# A nanobody against a cupin domain from Marinobacterium

Target, a cupin 2 domain-containing protein: MTQVNNLLTNLPDASTAEVFEALAGAKGVEIERIVSHGQSSPEIGWCEQDRNEWVMVLRGAARIDFDATEDAGLGKSAELREGDSLNIPAGCRHRVGWTTPDFPTVWLAVHYPADQDPFGEAS

Starting nanobody, numbered sequentially along its chain: QVQLVESGGGLVQAGASLRLSCAASGSIDDNRIYSIGWYRQAPGKQRELVAAIKVAWGEINYADSVKGRFTISRDRAKNMVYLQMNSLKPEDTAVYYCNFKTRILLYRENSWGQGTQVTVSS

Co-folded model of the target and the binder:
């Protein structure tokens, strides 16, 4: 597709539940938009994935919490505002602790393969 | 909440076929479904992926050990998920579990059925 798309116009209504839209992907790479409006992860449990996840807040505000017992170098939490981005490494235990209820939060998320081969032989 | 019930397991001879079914009930919004799949667990081993449909991406993934023999499919109108298992081998013996992964923001939540036993004899 060679069309210009604006991820911030004509947003879907996320007031009762998040809305996910697949944007692009290939061979272990998934690019999607997430629209939230005050949702957060369940209070108990952590998310842990086999792929890296790079996220950016295009609009809105959120906080991502990390399992403090992990030595991942990310600290206990990260507050994200418009324009902020963060890479969550594969295996890093995290959760979305908060998204603002006042207006929509628009996320751009990119899942991509973990670099689990220390010698880089996959290329 | 999604409730999952598997059926179609049993005892068969090597080389036979079985079709597993998974009935899903409760509130299911396809936009919130990341994947639908089948996992299996043999005694003393960890649960492993057999086949999965990544709903939003239109991708189907199979474990290498079952490629070409097993086929996952979905009947969305009936809320059914199937696993067609052909050319069964003794190493396919396991409890087979239906799984839905739903998503909440960056988090994925698993729903599991109770499992159905498949036993393949020589």
């Amino acid at each position: 597709m060679t069309q210009v798309n604006n991820l911030l116009t004509n947003l879907p209504d996320a007031s009762t539940a998040e809305v996910f839209e697949a944007l692009a992907g290939a061979k272990g790479v998934e690019i999607e938009r997430i629209v939230s409006h005050g949702q957060s992860s369940p209070e108990i449990g952590w998310c842990e994935q086999d792929r890296n996840e790079w996220v950016m807040v295009l609009r809105g505000a959120a906080r991502i919490d990390f399992d403090a017992t992990e030595d991942a170098g990310l600290g206990k939490s990260a507050e994200l505002r418009e324009g902020d981005s963060l890479n969550i490494p594969a295996g890093c235990r995290h959760r979305v602790g908060w998204t603002t209820p006042d207006f929509p939060t628009v996320w751009l998320a990119v899942h991509y393969p973990a670099d689990q081969d220390p010698f880089g032989e996959a290329s | 909440q999604v409730q999952l019930v598997e059926s179609g397991g049993g005892l068969v001879q090597a080389g036979a076929s079985l079709r597993l079914s998974c009935a899903a009930s409760g509130s299911i919004d396809d936009n919130r479904i990341y994947s639908i799949g089948w996992y299996r667990q043999a005694p003393g081993k960890q649960r492993e992926l057999v086949a999965a449909i990544k709903v939003a991406w239109g991708e189907i993934n199979y474990a290498d050990s079952v490629k070409g023999r097993f086929t996952i499919s979905r009947d969305r109108a009936k809320n059914m998920v199937y696993l067609q298992m052909n050319s069964l081998k003794p190493e396919d013996t396991a409890v087979y579990y239906c799984n839905f992964k739903t998503r909440i923001l960056l988090y994925r939540e698993n729903s599991w059925g109770q499992g159905t036993q498949v036993t393949v004899s020589s």

Every structure and binding effect described here is predicted by computation, not measured.

## CDR2 and the polar side of the interface

The first mutant has leucine in place of Lys54, phenylalanine in place of Trp57 and tyrosine in place of Arg108. It is a poorer predicted binder than its parent, the starting nanobody. In the parent, Lys54 forms a salt bridge with the target's Glu30, Trp57 hydrogen-bonds to that same residue, and Arg108 to the target's Gln49. The mutant has no reliable modelled pose, but neither leucine nor phenylalanine can supply a polar partner for Glu30.

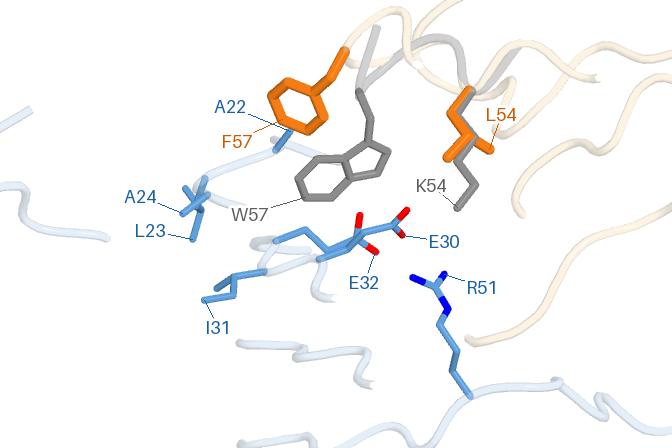
Phe57 and Leu54, laid onto the parent's pose near the target's Ala22, Glu30 and Arg51, with old side chains gray, new ones orange and target residues blue. Dashes in these pictures mark polar contacts in a single prediction; the discussion ignores those that don't recur across predictions.

With glycine in place of Ala56 and phenylalanine in place of Arg108, predicted affinity increases. Position 56 only grazes the target's Ala22 in either form. Arg108 hydrogen-bonds to the target's Gln49 but sits near its like-charged Arg51, whereas Phe108 rests against the target's Gln49 and His111. Trading repulsion for packing plausibly helps, though the glycine may contribute. This mutant becomes the parent.

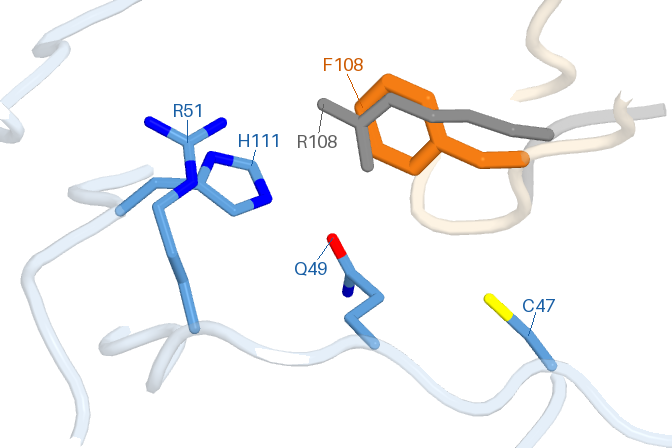
Phenylalanine in place of Arg108, beside the target's Gln49, Arg51 and His111.

Leucine in place of Gly56, together with tyrosine in place of Arg103, reduces predicted binding. Leu56 gains packing against the target's Phe20, Glu21, Ala22 and Glu32. Tyr103 still lies on the target's Phe20, but its link to Glu32 is now a neutral hydrogen bond instead of a salt bridge. The added packing may not repay the lost charge pair.

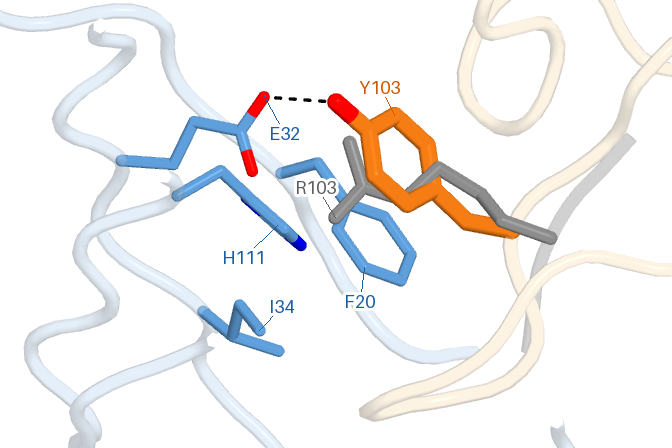
Tyrosine in place of Arg103, near the target's Phe20 and Glu32.

The next mutant combines isoleucine in place of Tyr34 with tyrosine in place of Arg103, and ranks far lower. No dependable pose emerges. The parent's Tyr34, in CDR1, packs against the target's Glu30 and hydrogen-bonds to both Glu30 and Arg51. Isoleucine cannot form those bonds, so two polar anchors are probably weakened at once.

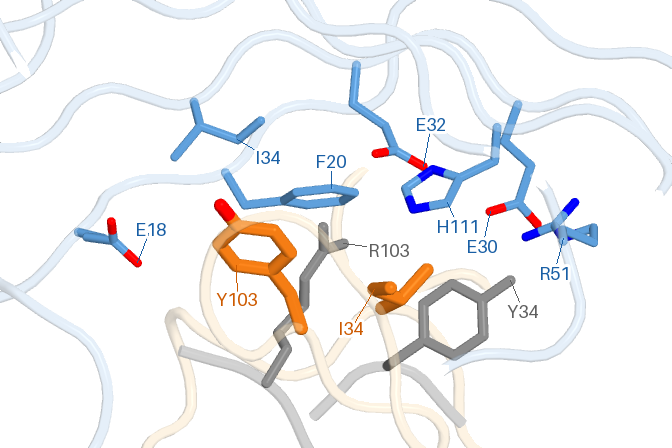
Tyr103 and Ile34 of the nanobody, with the target's Phe20, Glu30, Glu32 and Arg51.

Phenylalanine in place of Trp57, leucine in place of Thr102 and tyrosine in place of Ile104 give a better predicted binder. Where Trp57 lies against the target's Ala22 and Glu30, the smaller ring also reaches Ala24 and Ile31, suggesting a closer fit to this largely nonpolar patch. Position 102 stays clear of the target, and Tyr104 gives up packing on the target's Pro42 to brush Glu18 and Phe20. The nanobody's Asn31 also regains a hydrogen bond to the backbone of the target's Phe20. The credit cannot be divided, and all three changes pass into the new parent.

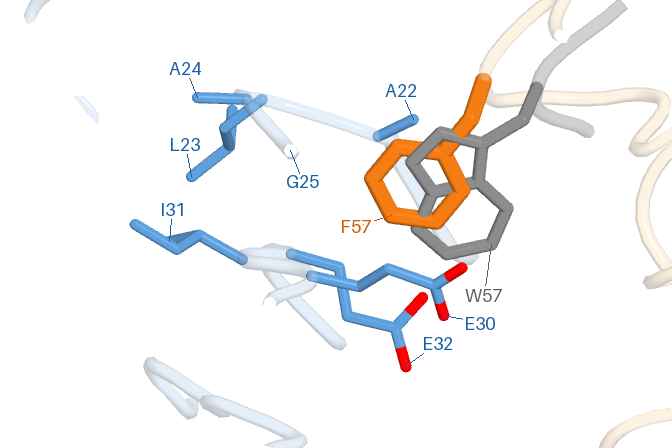
Phenylalanine in place of Trp57, by the target's Ala22, Ala24, Glu30 and Ile31.

## Behind the contact surface

Predicted affinity decreases with valine in place of the nanobody's Ile36 and aspartate in place of Asn110. Neither position has a lasting contact with the target, before or after. Phe57 shifts from the target's Glu30 and Ile31 toward Leu23, so any effect is presumably indirect.

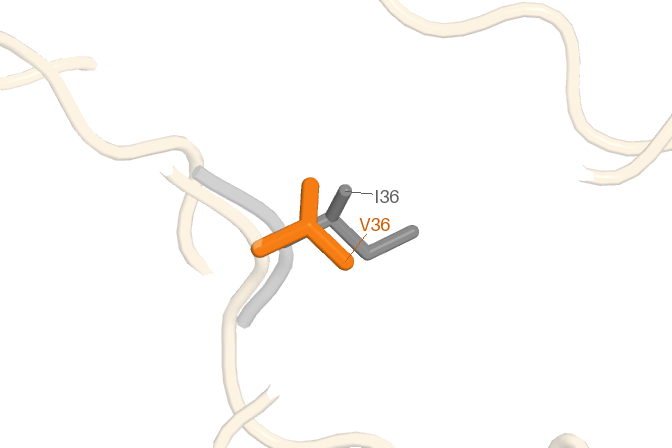
Valine in place of Ile36, with no target residue near enough to draw.

A mutant with valine in place of Ile36, arginine in place of Lys101 and alanine in place of Glu109 is a much poorer predicted binder. Arg101 gains a salt bridge with the target's Asp50, while the other two positions remain out of contact. However, the nanobody's Asn31 loses the target's Val19 and Phe20, and Phe57 loses Glu30. A new charge pair may be worth little when established contacts slip.

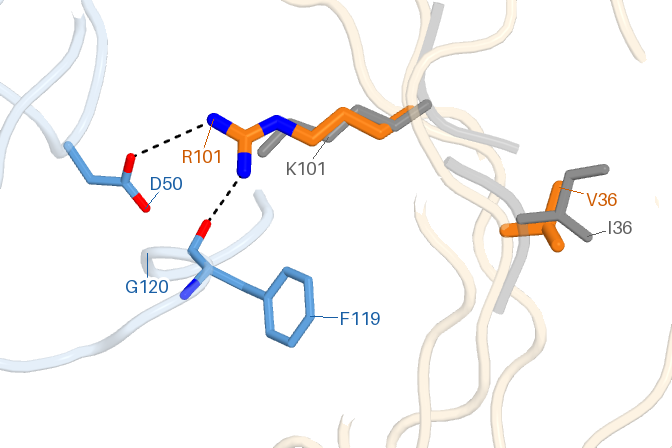
Arg101 and Val36 of the nanobody, with the target's Asp50, Phe119 and Gly120.

Valine in place of Ile36 and arginine in place of Lys101, on their own, also rank far lower than the parent. Here Arg101 finds no steady partner, and Phe57 again leaves the target's Glu30. The loss therefore does not require Ala109. Arg101, common to both steep declines, may disturb the way CDR3 is held, although the contacts do not show how.

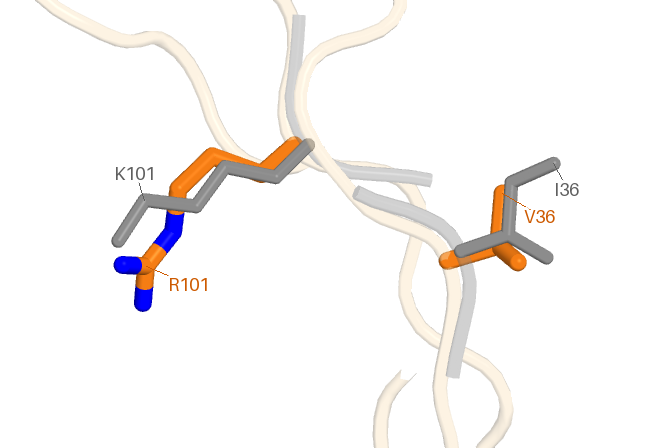
Val36 and Arg101 of the nanobody, with no target residue in drawing range.

## The CDR3 pocket and the flanking loops

When asparagine stands in place of Arg32 and valine in place of Leu106, predicted binding is sharply reduced. The mutant cannot be placed on the target with confidence. The parent's Arg32 pairs with the target's Glu18, and Leu106 sits in a hydrophobic pocket lined by the target's Ile64, Val96 and Trp107. Asparagine lacks the charge, and the shorter valine would probably leave the pocket underfilled.

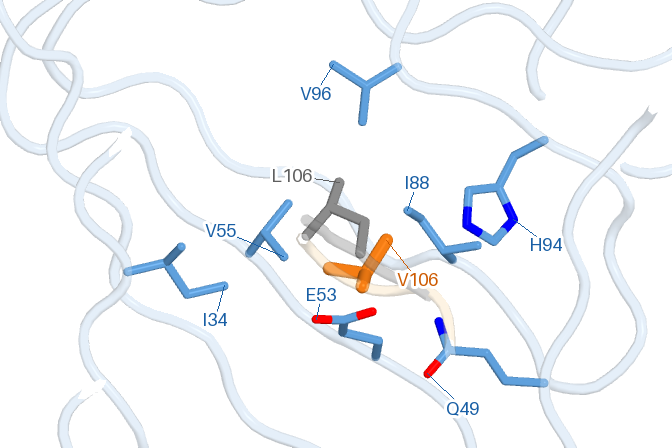
Valine in place of Leu106, laid onto the parent's pose near the target's Val55, His94 and Val96.

Tryptophan in place of Asn31 and histidine in place of Phe57 lower predicted affinity greatly. Again the pose is uncertain. The parent's Asn31 hydrogen-bonds to the target backbone at Glu18 and Phe20, a close approach that a bulky indole may obstruct. Histidine, for its part, offers a more polar ring to the patch around the target's Ala22, Ala24 and Ile31.

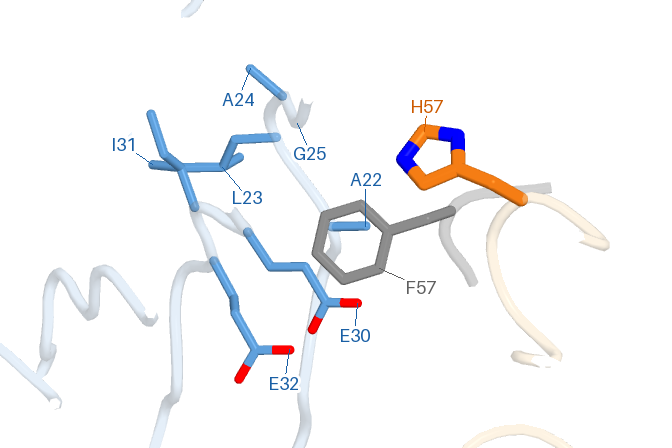
Histidine in place of Phe57, near the target's Ala22, Ala24, Glu30 and Ile31.

With histidine in place of Arg32, isoleucine in place of Tyr104 and threonine in place of Tyr107, predicted binding is essentially unchanged. His32 exchanges the salt bridge with the target's Glu18 for a hydrogen bond to its backbone and packing on Phe20. Ile104 touches the target only lightly. Thr107 keeps the target's Cys47 and swaps Pro42 for His94. These positions appear tolerant, unless gains and losses cancel, and the parent is retained.

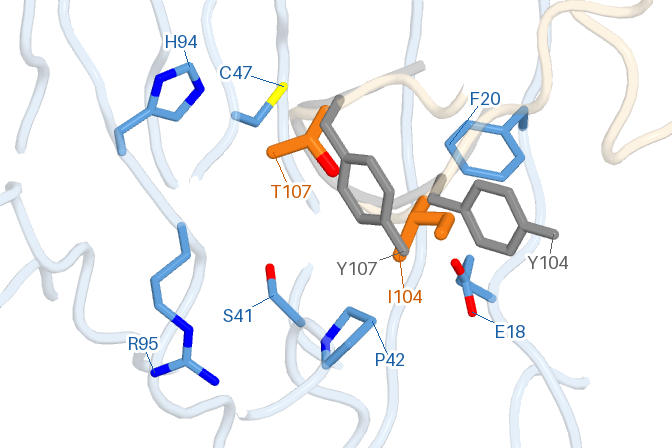
Thr107 and Ile104 of the nanobody, with the target's Glu18, Phe20, Pro42, Cys47 and His94.

The mutant carrying phenylalanine in place of Tyr34, arginine in place of Tyr104 and lysine in place of Leu106 ranks far lower. It yields no trustworthy pose. Phenylalanine lacks the hydroxyl that serves the target's Glu30 and Arg51, and Lys106 would bring a charge into the hydrophobic pocket. Either could be costly, and the part played by Arg104 is unknown.

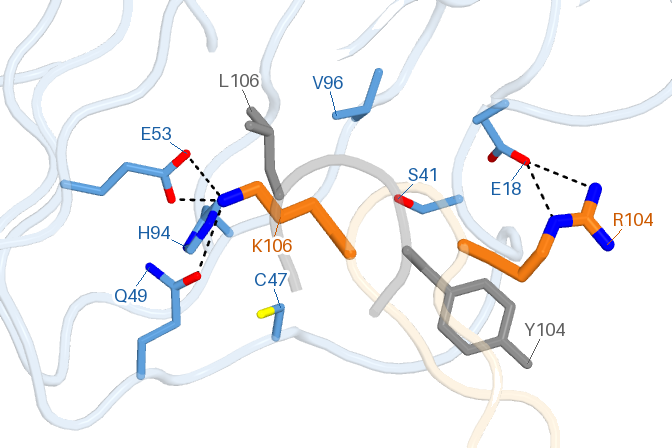
Lys106 and Arg104 of the nanobody, with the target's Glu18, Glu53, His94 and Val96.

Tryptophan in place of Phe57, tryptophan in place of Leu106 and methionine in place of Tyr107 make a far poorer predicted binder. Trp57 gains hydrogen bonds to the target backbone, and Met107 keeps the contacts with the target's Pro42 and Cys47. Trp106 reaches the target's Ile34, Val96 and Trp107, but the position loses its backbone bonds to Gln49 and His94, and neighbouring Leu105 loses its hydrophobic partners. The large ring seems to crowd Leu105 out.

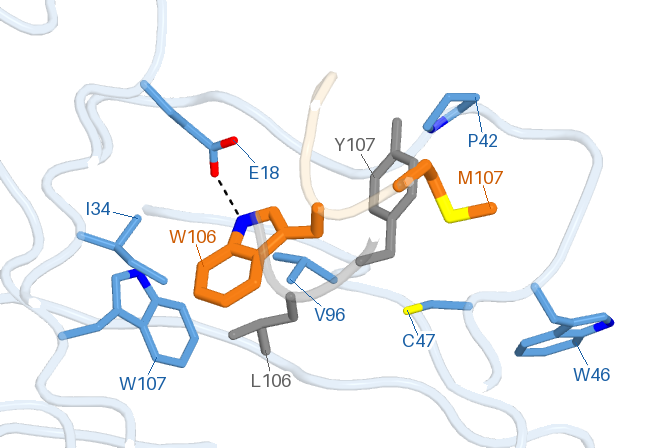
Trp106 and Met107 of the nanobody, with the target's Ile34, Pro42, Cys47, Val96 and Trp107.

Predicted affinity decreases with serine in place of Lys54, isoleucine in place of Leu105 and phenylalanine in place of Tyr107. Ile105 preserves leucine's packing on the target's Glu18, Ile34, Val96 and Trp107, and Phe107 covers more of the surface around the target's Pro42. Ser54, short and neutral, hardly reaches the target's Glu30. The missing salt bridge is a likely cost, as is Asn31 slipping from the target's Val19 and Phe20.

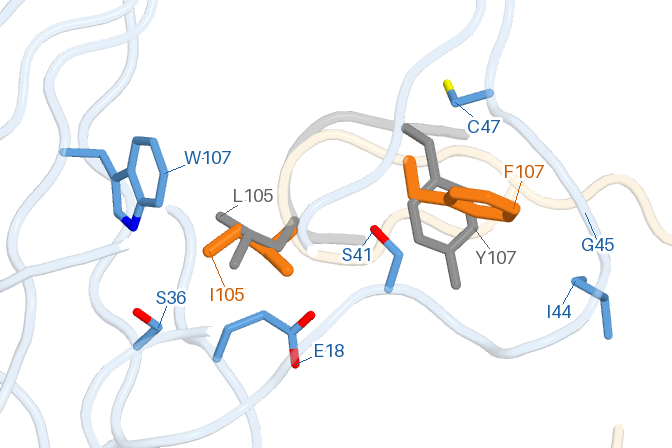
Ile105 and Phe107 of the nanobody, with the target's Glu18, Ser41, Cys47 and Trp107.

Arginine in place of Tyr104 and alanine in place of Leu105 reduce predicted binding severely. The model settles on no clear pose. The parent's Tyr104 makes only glancing contact, whereas Leu105 fills the space beside the target's Ile34, Val96 and Trp107, which a methyl group could not do. That cavity is a plausible cause, though Arg104 cannot be excluded.

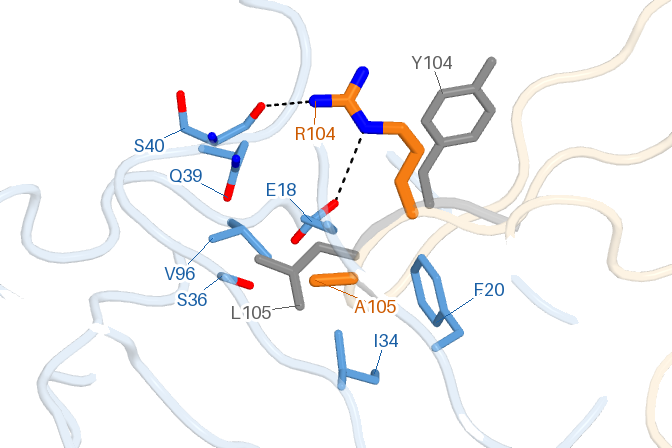
Ala105 and Arg104 of the nanobody, with the target's Glu18, Phe20, Ile34 and Val96.

## CDR1 and its surroundings

With asparagine in place of Tyr34 and isoleucine in place of Leu105, the nanobody ranks much lower. Asn34 still hydrogen-bonds to the target's Glu30, but lacks the ring's packing and the bond to Arg51. Ile105 keeps its hydrophobic partners while losing the backbone bond to the target's Glu18. A polar group alone may be an inadequate substitute for tyrosine.

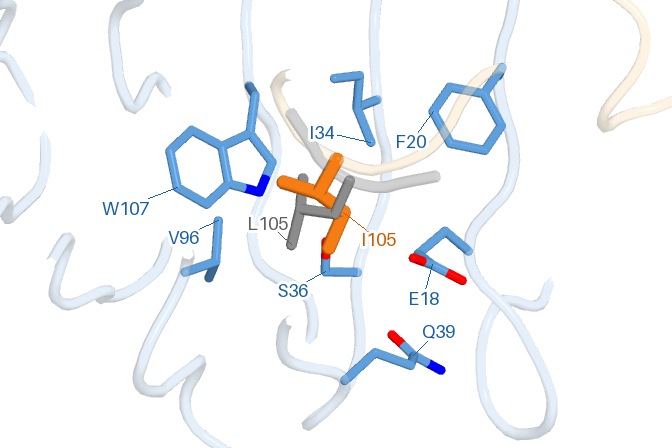
Isoleucine in place of Leu105, among the target's Glu18, Ile34, Val96 and Trp107.

Serine in place of Asn31, lysine in place of Tyr34 and alanine in place of Tyr104 cause a large fall in predicted affinity. No pose is well supported. Serine may be too short for asparagine's bonds to the target backbone, and Lys34, although complementary to the target's Glu30, would also approach the positive Arg51.

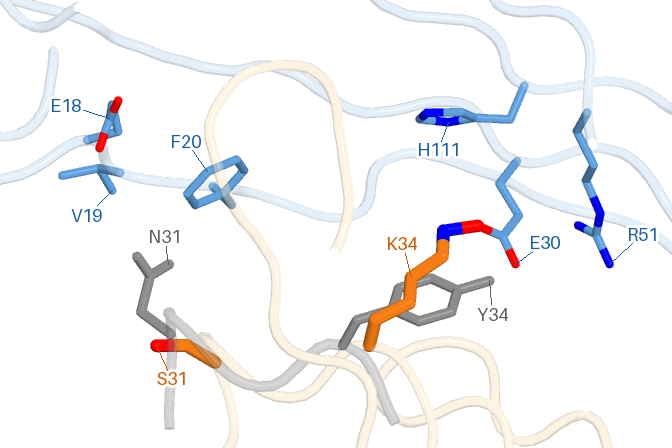
Lys34 and Ser31 of the nanobody, with the target's Val19, Phe20, Glu30 and Arg51.

Serine in place of Asp29, valine in place of Ile36 and arginine in place of Gly58 improve predicted binding. None of these positions contacts the target steadily, and the only new neighbour pair is an unfavorable one, the nanobody's Glu59 near the target's Glu30. The contacts thus leave the gain unexplained, though a more positive nanobody might suit this acidic target. Val36 is evidently tolerable in this company. All three changes are kept.

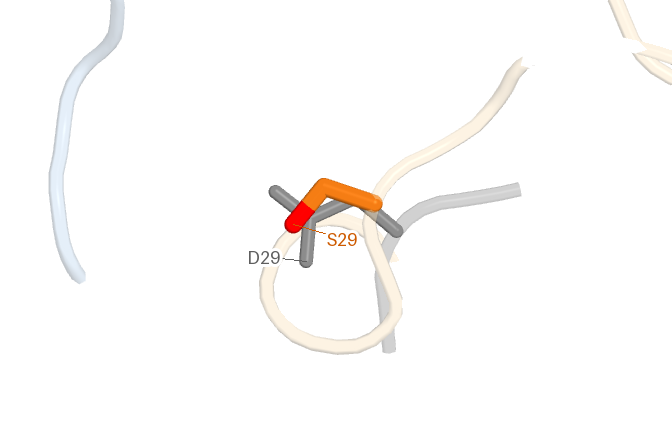
Serine in place of Asp29, with no target residue close enough to show.

## The interface as a whole

This last mutant is the best design and a far better predicted binder than the starting nanobody, with a moderately confident modelled interface. It carries Ser29, Val36, Gly56, Phe57, Arg58, Leu102, Tyr104 and Phe108.

Its sequence: QVQLVESGGGLVQAGASLRLSCAASGSISDNRIYSVGWYRQAPGKQRELVAAIKVGFREINYADSVKGRFTISRDRAKNMVYLQMNSLKPEDTAVYYCNFKLRYLLYFENSWGQGTQVTVSS

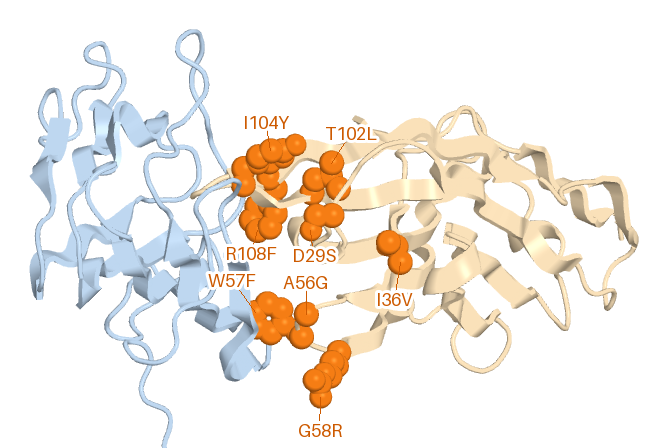
The final complex, with the target pale blue, the nanobody pale orange and side chains that differ from the start as orange spheres.

The predictions favor a hydrophobic CDR3 tip, with leucines at 105 and 106 against the target's Ile34, Val55, Ile64, Val96 and Trp107. Around it they favor polar partners for the target's acidic residues: Lys54 and Tyr34 for Glu30, Arg103 for Glu32, and Arg32 for Glu18, though histidine appears acceptable at 32. Asn31 suits the target backbone at Phe20. Phenylalanine suits both position 57, on the patch around the target's Ala22 and Ala24, and position 108, beside its His111. Positions 104 and 107 seem to allow more variety.

The predictions disfavor shrinking, enlarging or charging the CDR3 tip, replacing Tyr34, removing the charge at 54 or 103, and introducing arginine at 101. Since every mutant combines several changes, each of these preferences is an inference from the pattern across them.